The starting design was a helical minibinder of 91 residues, modelled against the ribonuclease P protein component of Mariniphaga.

Target: MDKLFSEGETFLFYPLKVVHTEISFQEPFLAKVGFAVSKKLFKRAVRRNLIKRRMREAYRLNKHLLTPDELSTKKAIFFIYVSKEVLSFKTIEKAMKKSLSSLAESINSVP

Starting binder: DEDEDDEAETMLLILIAYAVIILILMQSGSSENDKRIEKLFERMKKLFEEYRKISGNNPYIPRLSFLMNKGPSSVKKLFSIFKEIYDREQQ

Co-folded model of the target and the binder:
Amino acid sequence: MDKLFSEGETFLFYPLKVVHTEISFQEPFLAKVGFAVSKKLFKRAVRRNLIKRRMREAYRLNKHLLTPDELSTKKAIFFIYVSKEVLSFKTIEKAMKKSLSSLAESINSVP
Amino acid sequence: DEDEDDEAETMLLILIAYAVIILILMQSGSSENDKRIEKLFERMKKLFEEYRKISGNNPYIPRLSFLMNKGPSSVKKLFSIFKEIYDREQQ
């Protein structure tokens, strides 16, 4: 299981599991980002929406870490929350920053 | 038992994520995305095989297996079924 998730298009910075890919330059459009929270772990929609809101805000505040220079870099990114706890915004933001920095490095260091 | 249910749910969410990303790539219309689509689809197939091992007598498995063998053109239907399983298991 971990081998399938850790190769290339997935990685983990707890509590965020990230699935991603780059999109070709021929069809320019902005990055597409999705957020998922387990309904099994968080049966109340208020909790799930709180977590999604925290992930969305952390992304919005830090998406500049992905922002390419003049290259038209486009991404499809899906963030999956894998913690059983409702973690603070600061904890989620810390993981989001690490995730976005890792994604930026992956773009620049493609062999 | 409870660990297997958590693992199955996590796999299902990742399968859904693969399906969504593949659909986004297909909507781009660029042939340069074809290789990425195939790569992601193959990863989704591998994960689906692991999901199948722990899903027991899930009645959706035969249809999912059929669609997986048809290739990336089936991803819209695969997404719909994955989502239906996820929604039902949360009831």

Binder helix 1 lay across the target's strands, setting L13, A17 and I21 against a hydrophobic surface formed by target V19, A76, F78 and I80. Helix 2 offered R36 and R43 to target E22 and E9, while helix 4 met the loop bearing target K39 and K40. All structures, and every verdict on whether binding rose, fell or held, came from computation rather than measurement. Substitutions refer to the binder, and each round was compared with the incumbent, the best design so far.

The opening round tried E50I, replacing a helix 2 glutamate that rested against target M1. Predicted binding was about unchanged, and the starting design stayed. The variant could not be placed reliably, so the isoleucine's contacts were unknown.

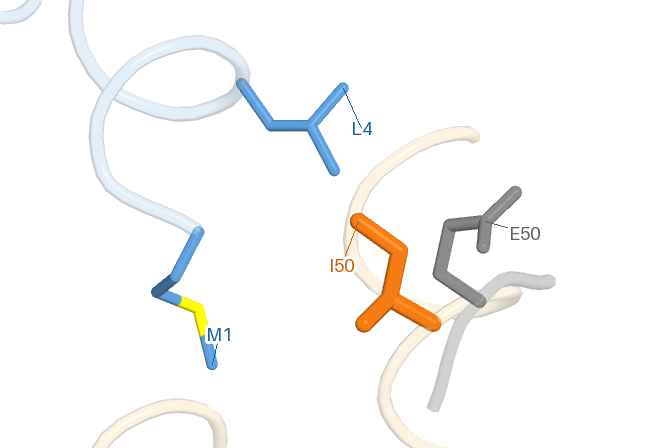
E50I beside target M1 and L4, with the old side chain gray, the new one orange and target residues blue. In every panel, a dashed line is a polar contact in that particular model; the text goes by what most predictions agree on, which may be fewer bonds.

Next came R36Y+Y86F. The arginine had made a salt bridge and a backbone hydrogen bond with target E22, and the tyrosine had hydrogen-bonded to the backbone of target K39. The pair was computed to be roughly neutral and was not kept. Both new rings still touched those partners without the polar bonds, suggesting that packing could stand in for them.

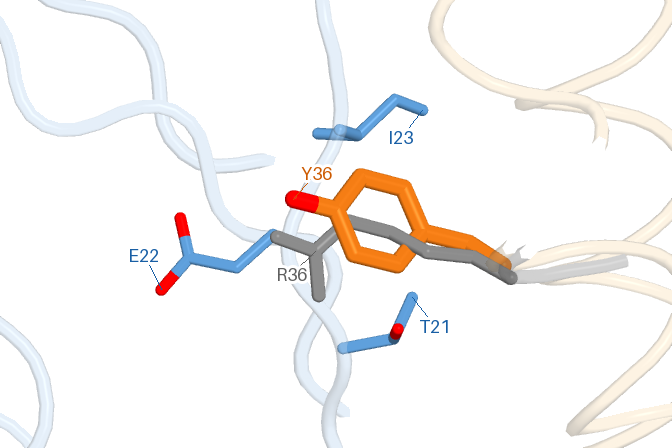
R36Y with target T21, E22 and I23.

In V20S+Q90G, the helix 1 valine had no consistent partner, while the glutamine lay against target K39 and K40 and bonded to the latter's backbone. Predicted binding improved, making this the incumbent. S20 now met target F78, G90 only grazed target K39, and binder E9 gained a hydrogen bond to that lysine's backbone. Smaller side chains may have let the helices settle differently, though neither substitution could be credited alone.

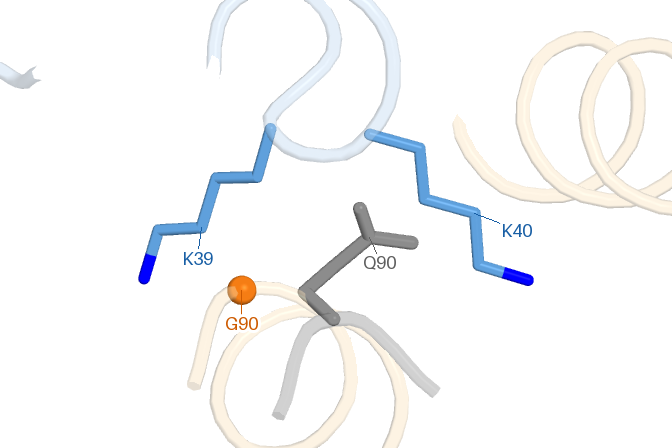
Q90G with target K39 and K40.

E9F+E89Q altered two glutamates. Binder E9 had hydrogen-bonded to target S38 and the backbone of target K39 and K40, and E89 had formed a salt bridge with target K40. The round was computed to be unfavorable. F9 merely leaned on that lysine and Q89 hardly reached it. Removing hydrogen-bonding groups and negative charge beside a basic loop was a plausible cause.

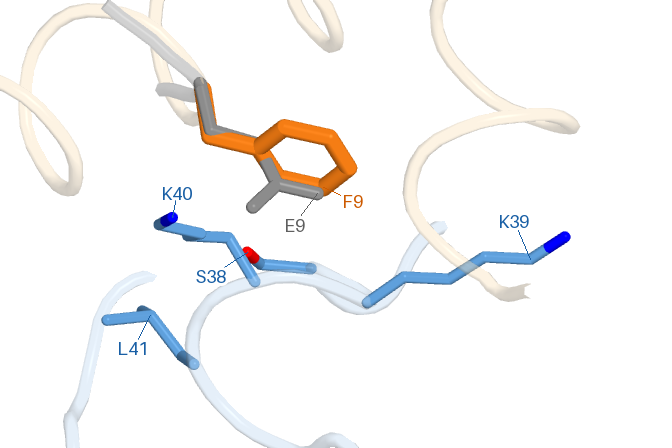
E9F with target S38, K39, K40 and L41.

I24T+K39R followed, changing an isoleucine that touched target K32 and a helix 2 lysine that brushed target E9. Predicted binding was greatly reduced. With no dependable model of the complex, the loss could not be traced to either substitution.

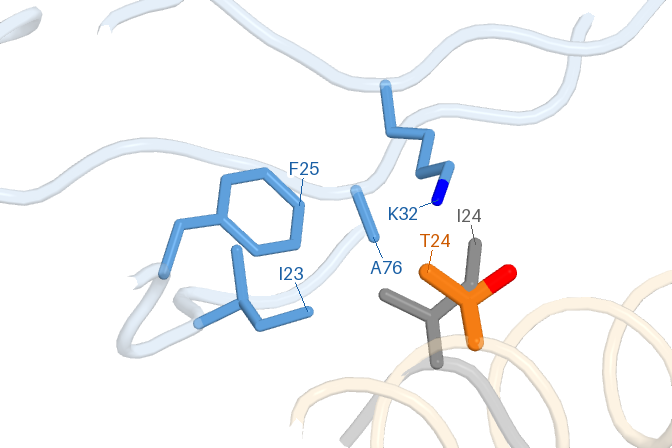
I24T with target I23, F25, K32 and A76.

S30T+E32Q addressed the area around target S24, which the binder's loop serine skimmed and its glutamate hydrogen-bonded. This was predicted to weaken binding. Neither new residue held a steady contact, binder N33 lost its bond to target S24, and binder R36 lost its salt bridge. That edge of the interface appeared to have loosened.

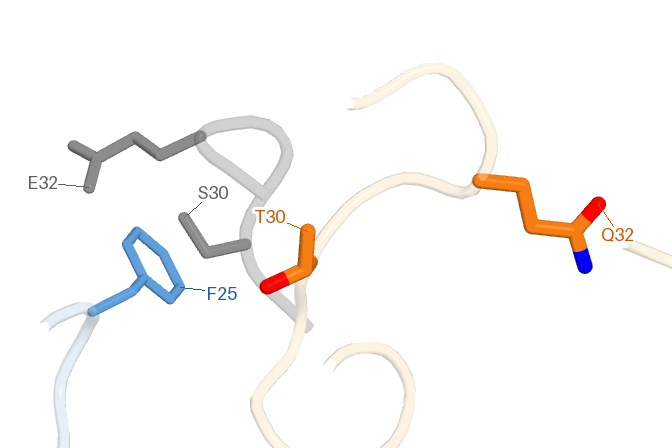
S30T+E32Q near target F25, with the old binder laid onto the new pose.

In I21N+R43Y, the isoleucine had sat against target V19 and A76, and the arginine had formed salt bridges with target E7 and E9. The combination was computed to be strongly unfavorable, and no trustworthy pose emerged. Putting an amide on a hydrophobic patch or removing a charge partner could each have been responsible.

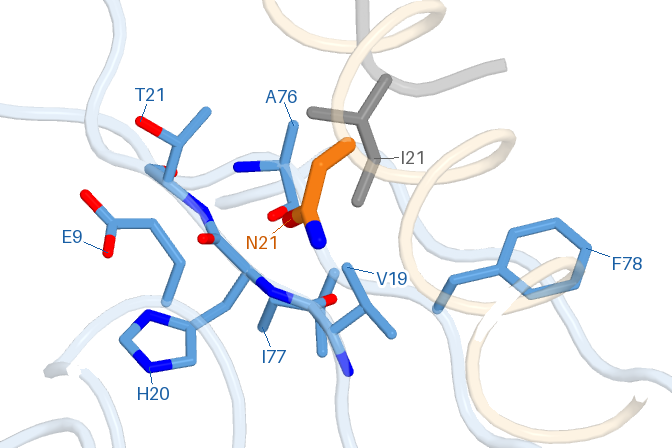
I21N, overlaid on the earlier design's pose, with target E9, V19, H20, T21, A76, I77 and F78.

The next round combined D6Y+I14T+I21L+N33Y. Binder D6 had paired with target K84, I14 had touched target I80, I21 lay on target V19 and A76, and N33 bonded to the backbone of target S24. Predicted binding improved, and all four were carried forward. Y6 spread over target L41, V82 and K84 and hydrogen-bonded to the V82 backbone. T14 bonded to target K17, L21 added target H20 and T21, and Y33 kept the backbone bond while covering target I23. Broader packing that retained polar bonds probably helped, although individual contributions were not separable.

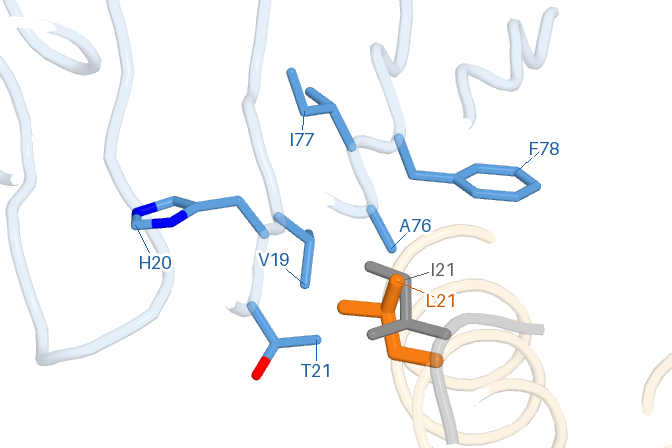
I21L with target V19, H20, T21, A76, I77 and F78.

L13M+I24F+Y33F+L40Q came next. Binder L13 had rested on target S38 and I80, I24 had grazed target I23, K32 and A76, Y33 held target I23 and S24, and L40 lay against target E9 and T21. Predicted binding fell sharply. M13 and F24 actually made fuller contact, but F33 lacked the backbone hydrogen bond, Q40 traded packing for a bond to target E9, and binder D5 lost a salt bridge to target K40. These mixed changes did not clearly explain so large a drop.

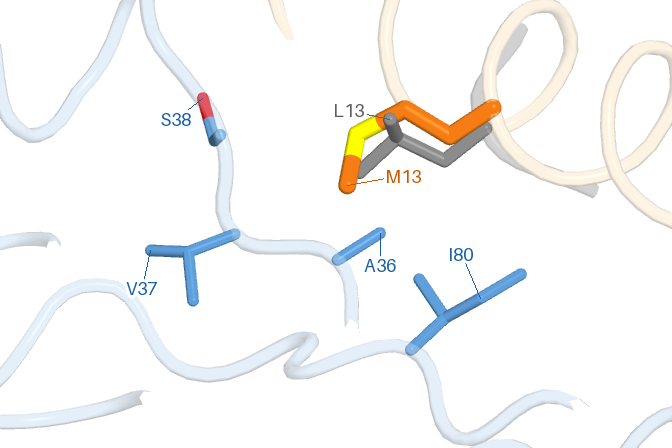
L13M with target A36, V37, S38 and I80.

T10I changed a helix 1 threonine that only just reached target K17 and V82. It was computed to be favorable and joined the incumbent. The isoleucine packed against target V82, and as the sole substitution it could take the credit. A larger, nonpolar side chain likely suited the valine better than a hydroxyl did.

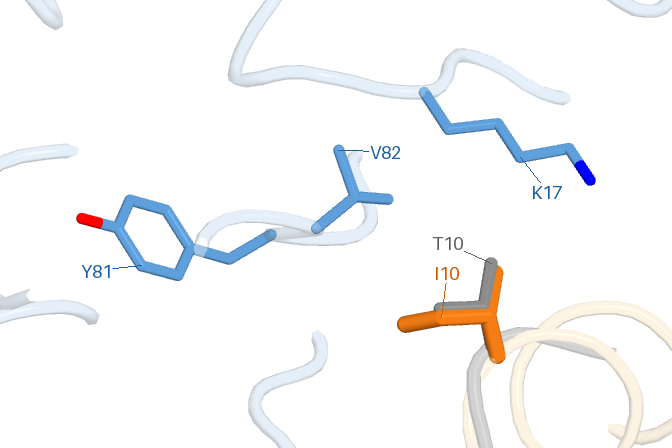
T10I with target K17, Y81 and V82.

In E9Q+I24M+R36K, the glutamate had bonded to target S38 and touched target K40, the isoleucine had met target A76, and the arginine had bonded to the backbone of target E22. The set was predicted to strengthen binding and became the incumbent. Q9 and K36 preserved those hydrogen bonds, M24 reached target F78, and binder L13 extended onto target A36 and V37. The gain may have come from better seating of helix 1. Alongside the phenylalanine variant, this suggested that position 9 needed hydrogen bonding more than charge.

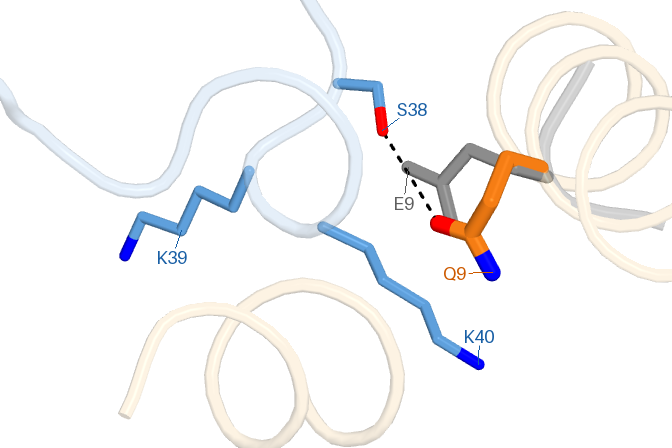
E9Q with target S38, K39 and K40.

D5E+L23I+K39R involved an aspartate salt-bridged to target K40, a leucine with no regular partner, and a lysine at the fringe of target E7 and E9. Predicted binding was essentially unchanged, so the incumbent stood. E5 barely met target K40, and I23 and R39 made no lasting contacts. A new hydrogen bond from binder K36 to target T21 may have offset the lost salt bridge.

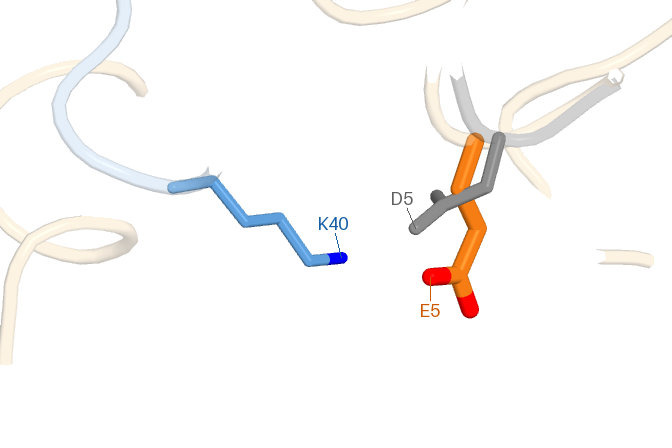
D5E with target K40.

L13Y+L21V+L25M replaced three helix 1 leucines. L13 had covered target A36, V37, S38 and I80; L21 had covered target V19, H20, T21, A76 and F78; and L25 touched target T21 and I23. The round was computed to be highly unfavorable and gave no reliable pose. Tyrosine may have crowded its site, or valine left a gap.

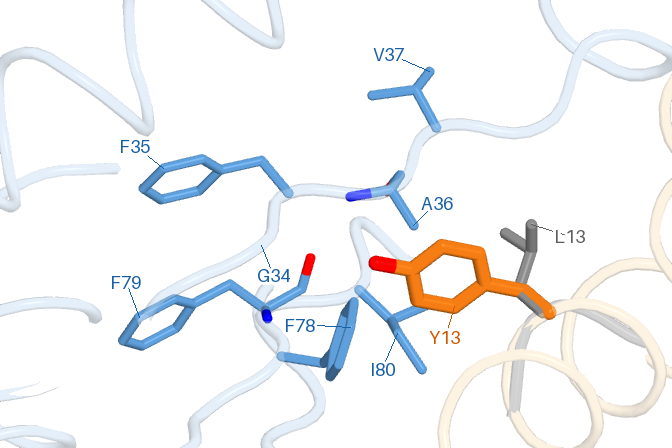
L13Y, overlaid on the earlier design's pose, with target G34, F35, A36, V37, F78, F79 and I80.

K39R was then tried alone, at the binder lysine that brushed target E7 and E9. It was predicted to weaken binding greatly, and the complex could not be modelled with confidence. The contacts offered no explanation, especially since the same substitution had been tolerated alongside D5E+L23I.

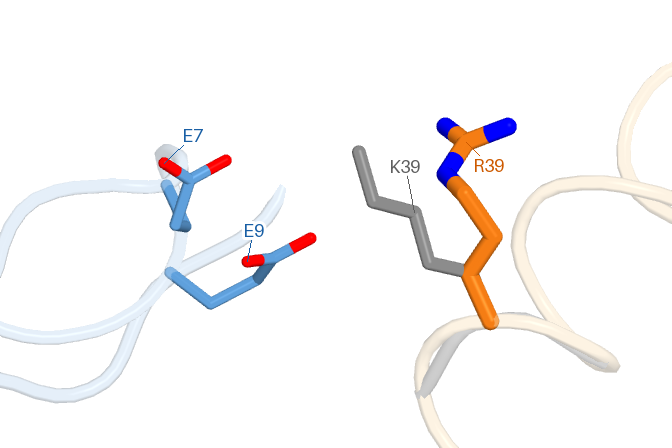
K39R, overlaid on the earlier design's pose, with target E7 and E9.

E89Q was also tested singly, on the helix 4 glutamate lying against target K40. Predicted binding was much reduced. The binder shifted, Q89 grazed target R48 instead, binder S20 and L21 left target F78, and binder D87 lost its salt bridge to target K39. Consistent with E9F+E89Q, negative charge here may have helped position the binder against the basic loop.

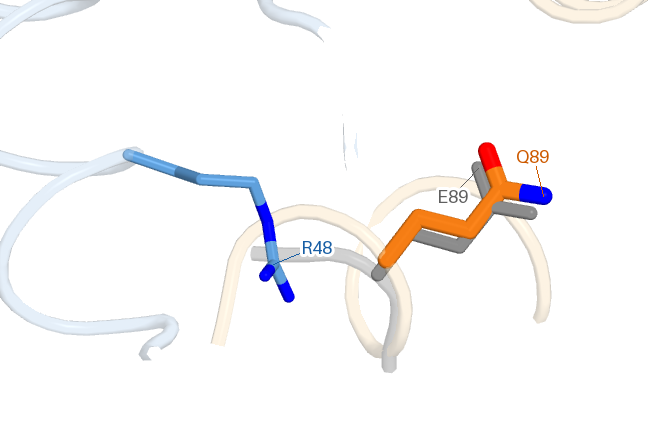
E89Q with target R48, the old binder laid onto the new pose.

E42S changed a helix 2 glutamate that had no steady contact with the target. It was computed to be very unfavorable. The serine found no partner either, yet the pose moved. Direct contacts did not account for this, though an effect on helix stability or overall charge was possible.

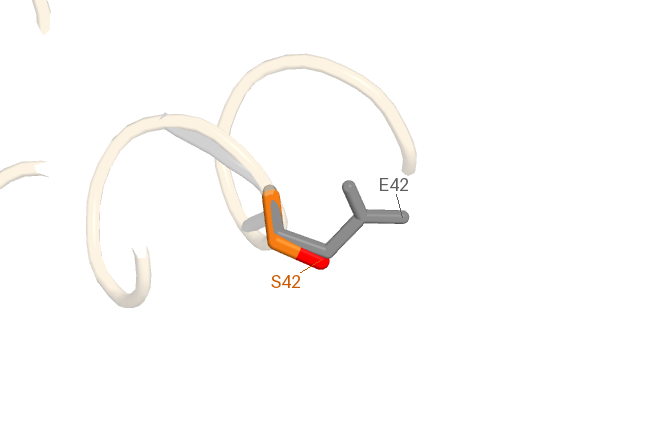
E42S, with the old binder laid onto the new pose and no target residue close enough to draw.

The best design was therefore the incumbent formed by E9Q+I24M+R36K, which also carried V20S+Q90G, D6Y+I14T+I21L+N33Y and T10I. Its interface was confidently modelled, and its predicted binding was far better than the starting design's.

Final binder: DEDEDYEAQIMLLTLIAYASLILMLMQSGSSEYDKKIEKLFERMKKLFEEYRKISGNNPYIPRLSFLMNKGPSSVKKLFSIFKEIYDREGQ

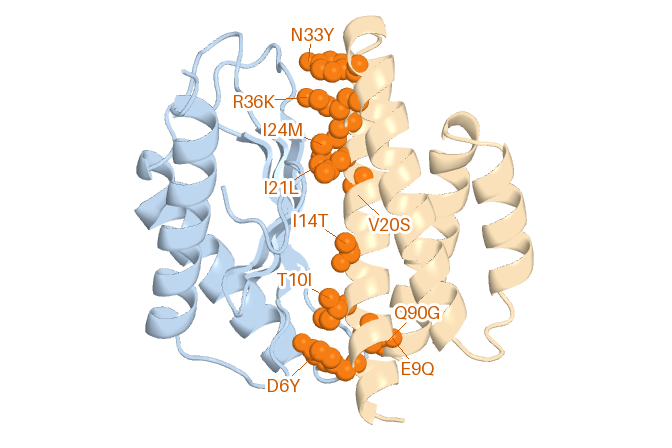
The final complex, with the target pale blue, the binder pale orange and side chains differing from the start as orange spheres.

Overall, the predictions favored a binder whose helix 1 laid nonpolar side chains across the target's strands: leucines at 13, 21 and 25, alanine at 17 and methionine at 24, with isoleucine at 10 against target V82 as the one isolated gain. Around that core, they favored tyrosines at 6 and 33 that both packed and hydrogen-bonded, and polar partners at 9, 14 and 36 for target S38, K17 and the E22 backbone. The best design also kept R43 facing target E7 and E9, and acidic D5, D87 and E89 facing target K39 and K40.

The predictions argued against a ring at binder position 9, a bulky one at 13, and a polar or smaller residue at 21, although each was tested only in combination. They argued directly against E89Q, K39R and E42S as lone substitutions, the last two showing that a residue with little or no target contact was not necessarily free to change.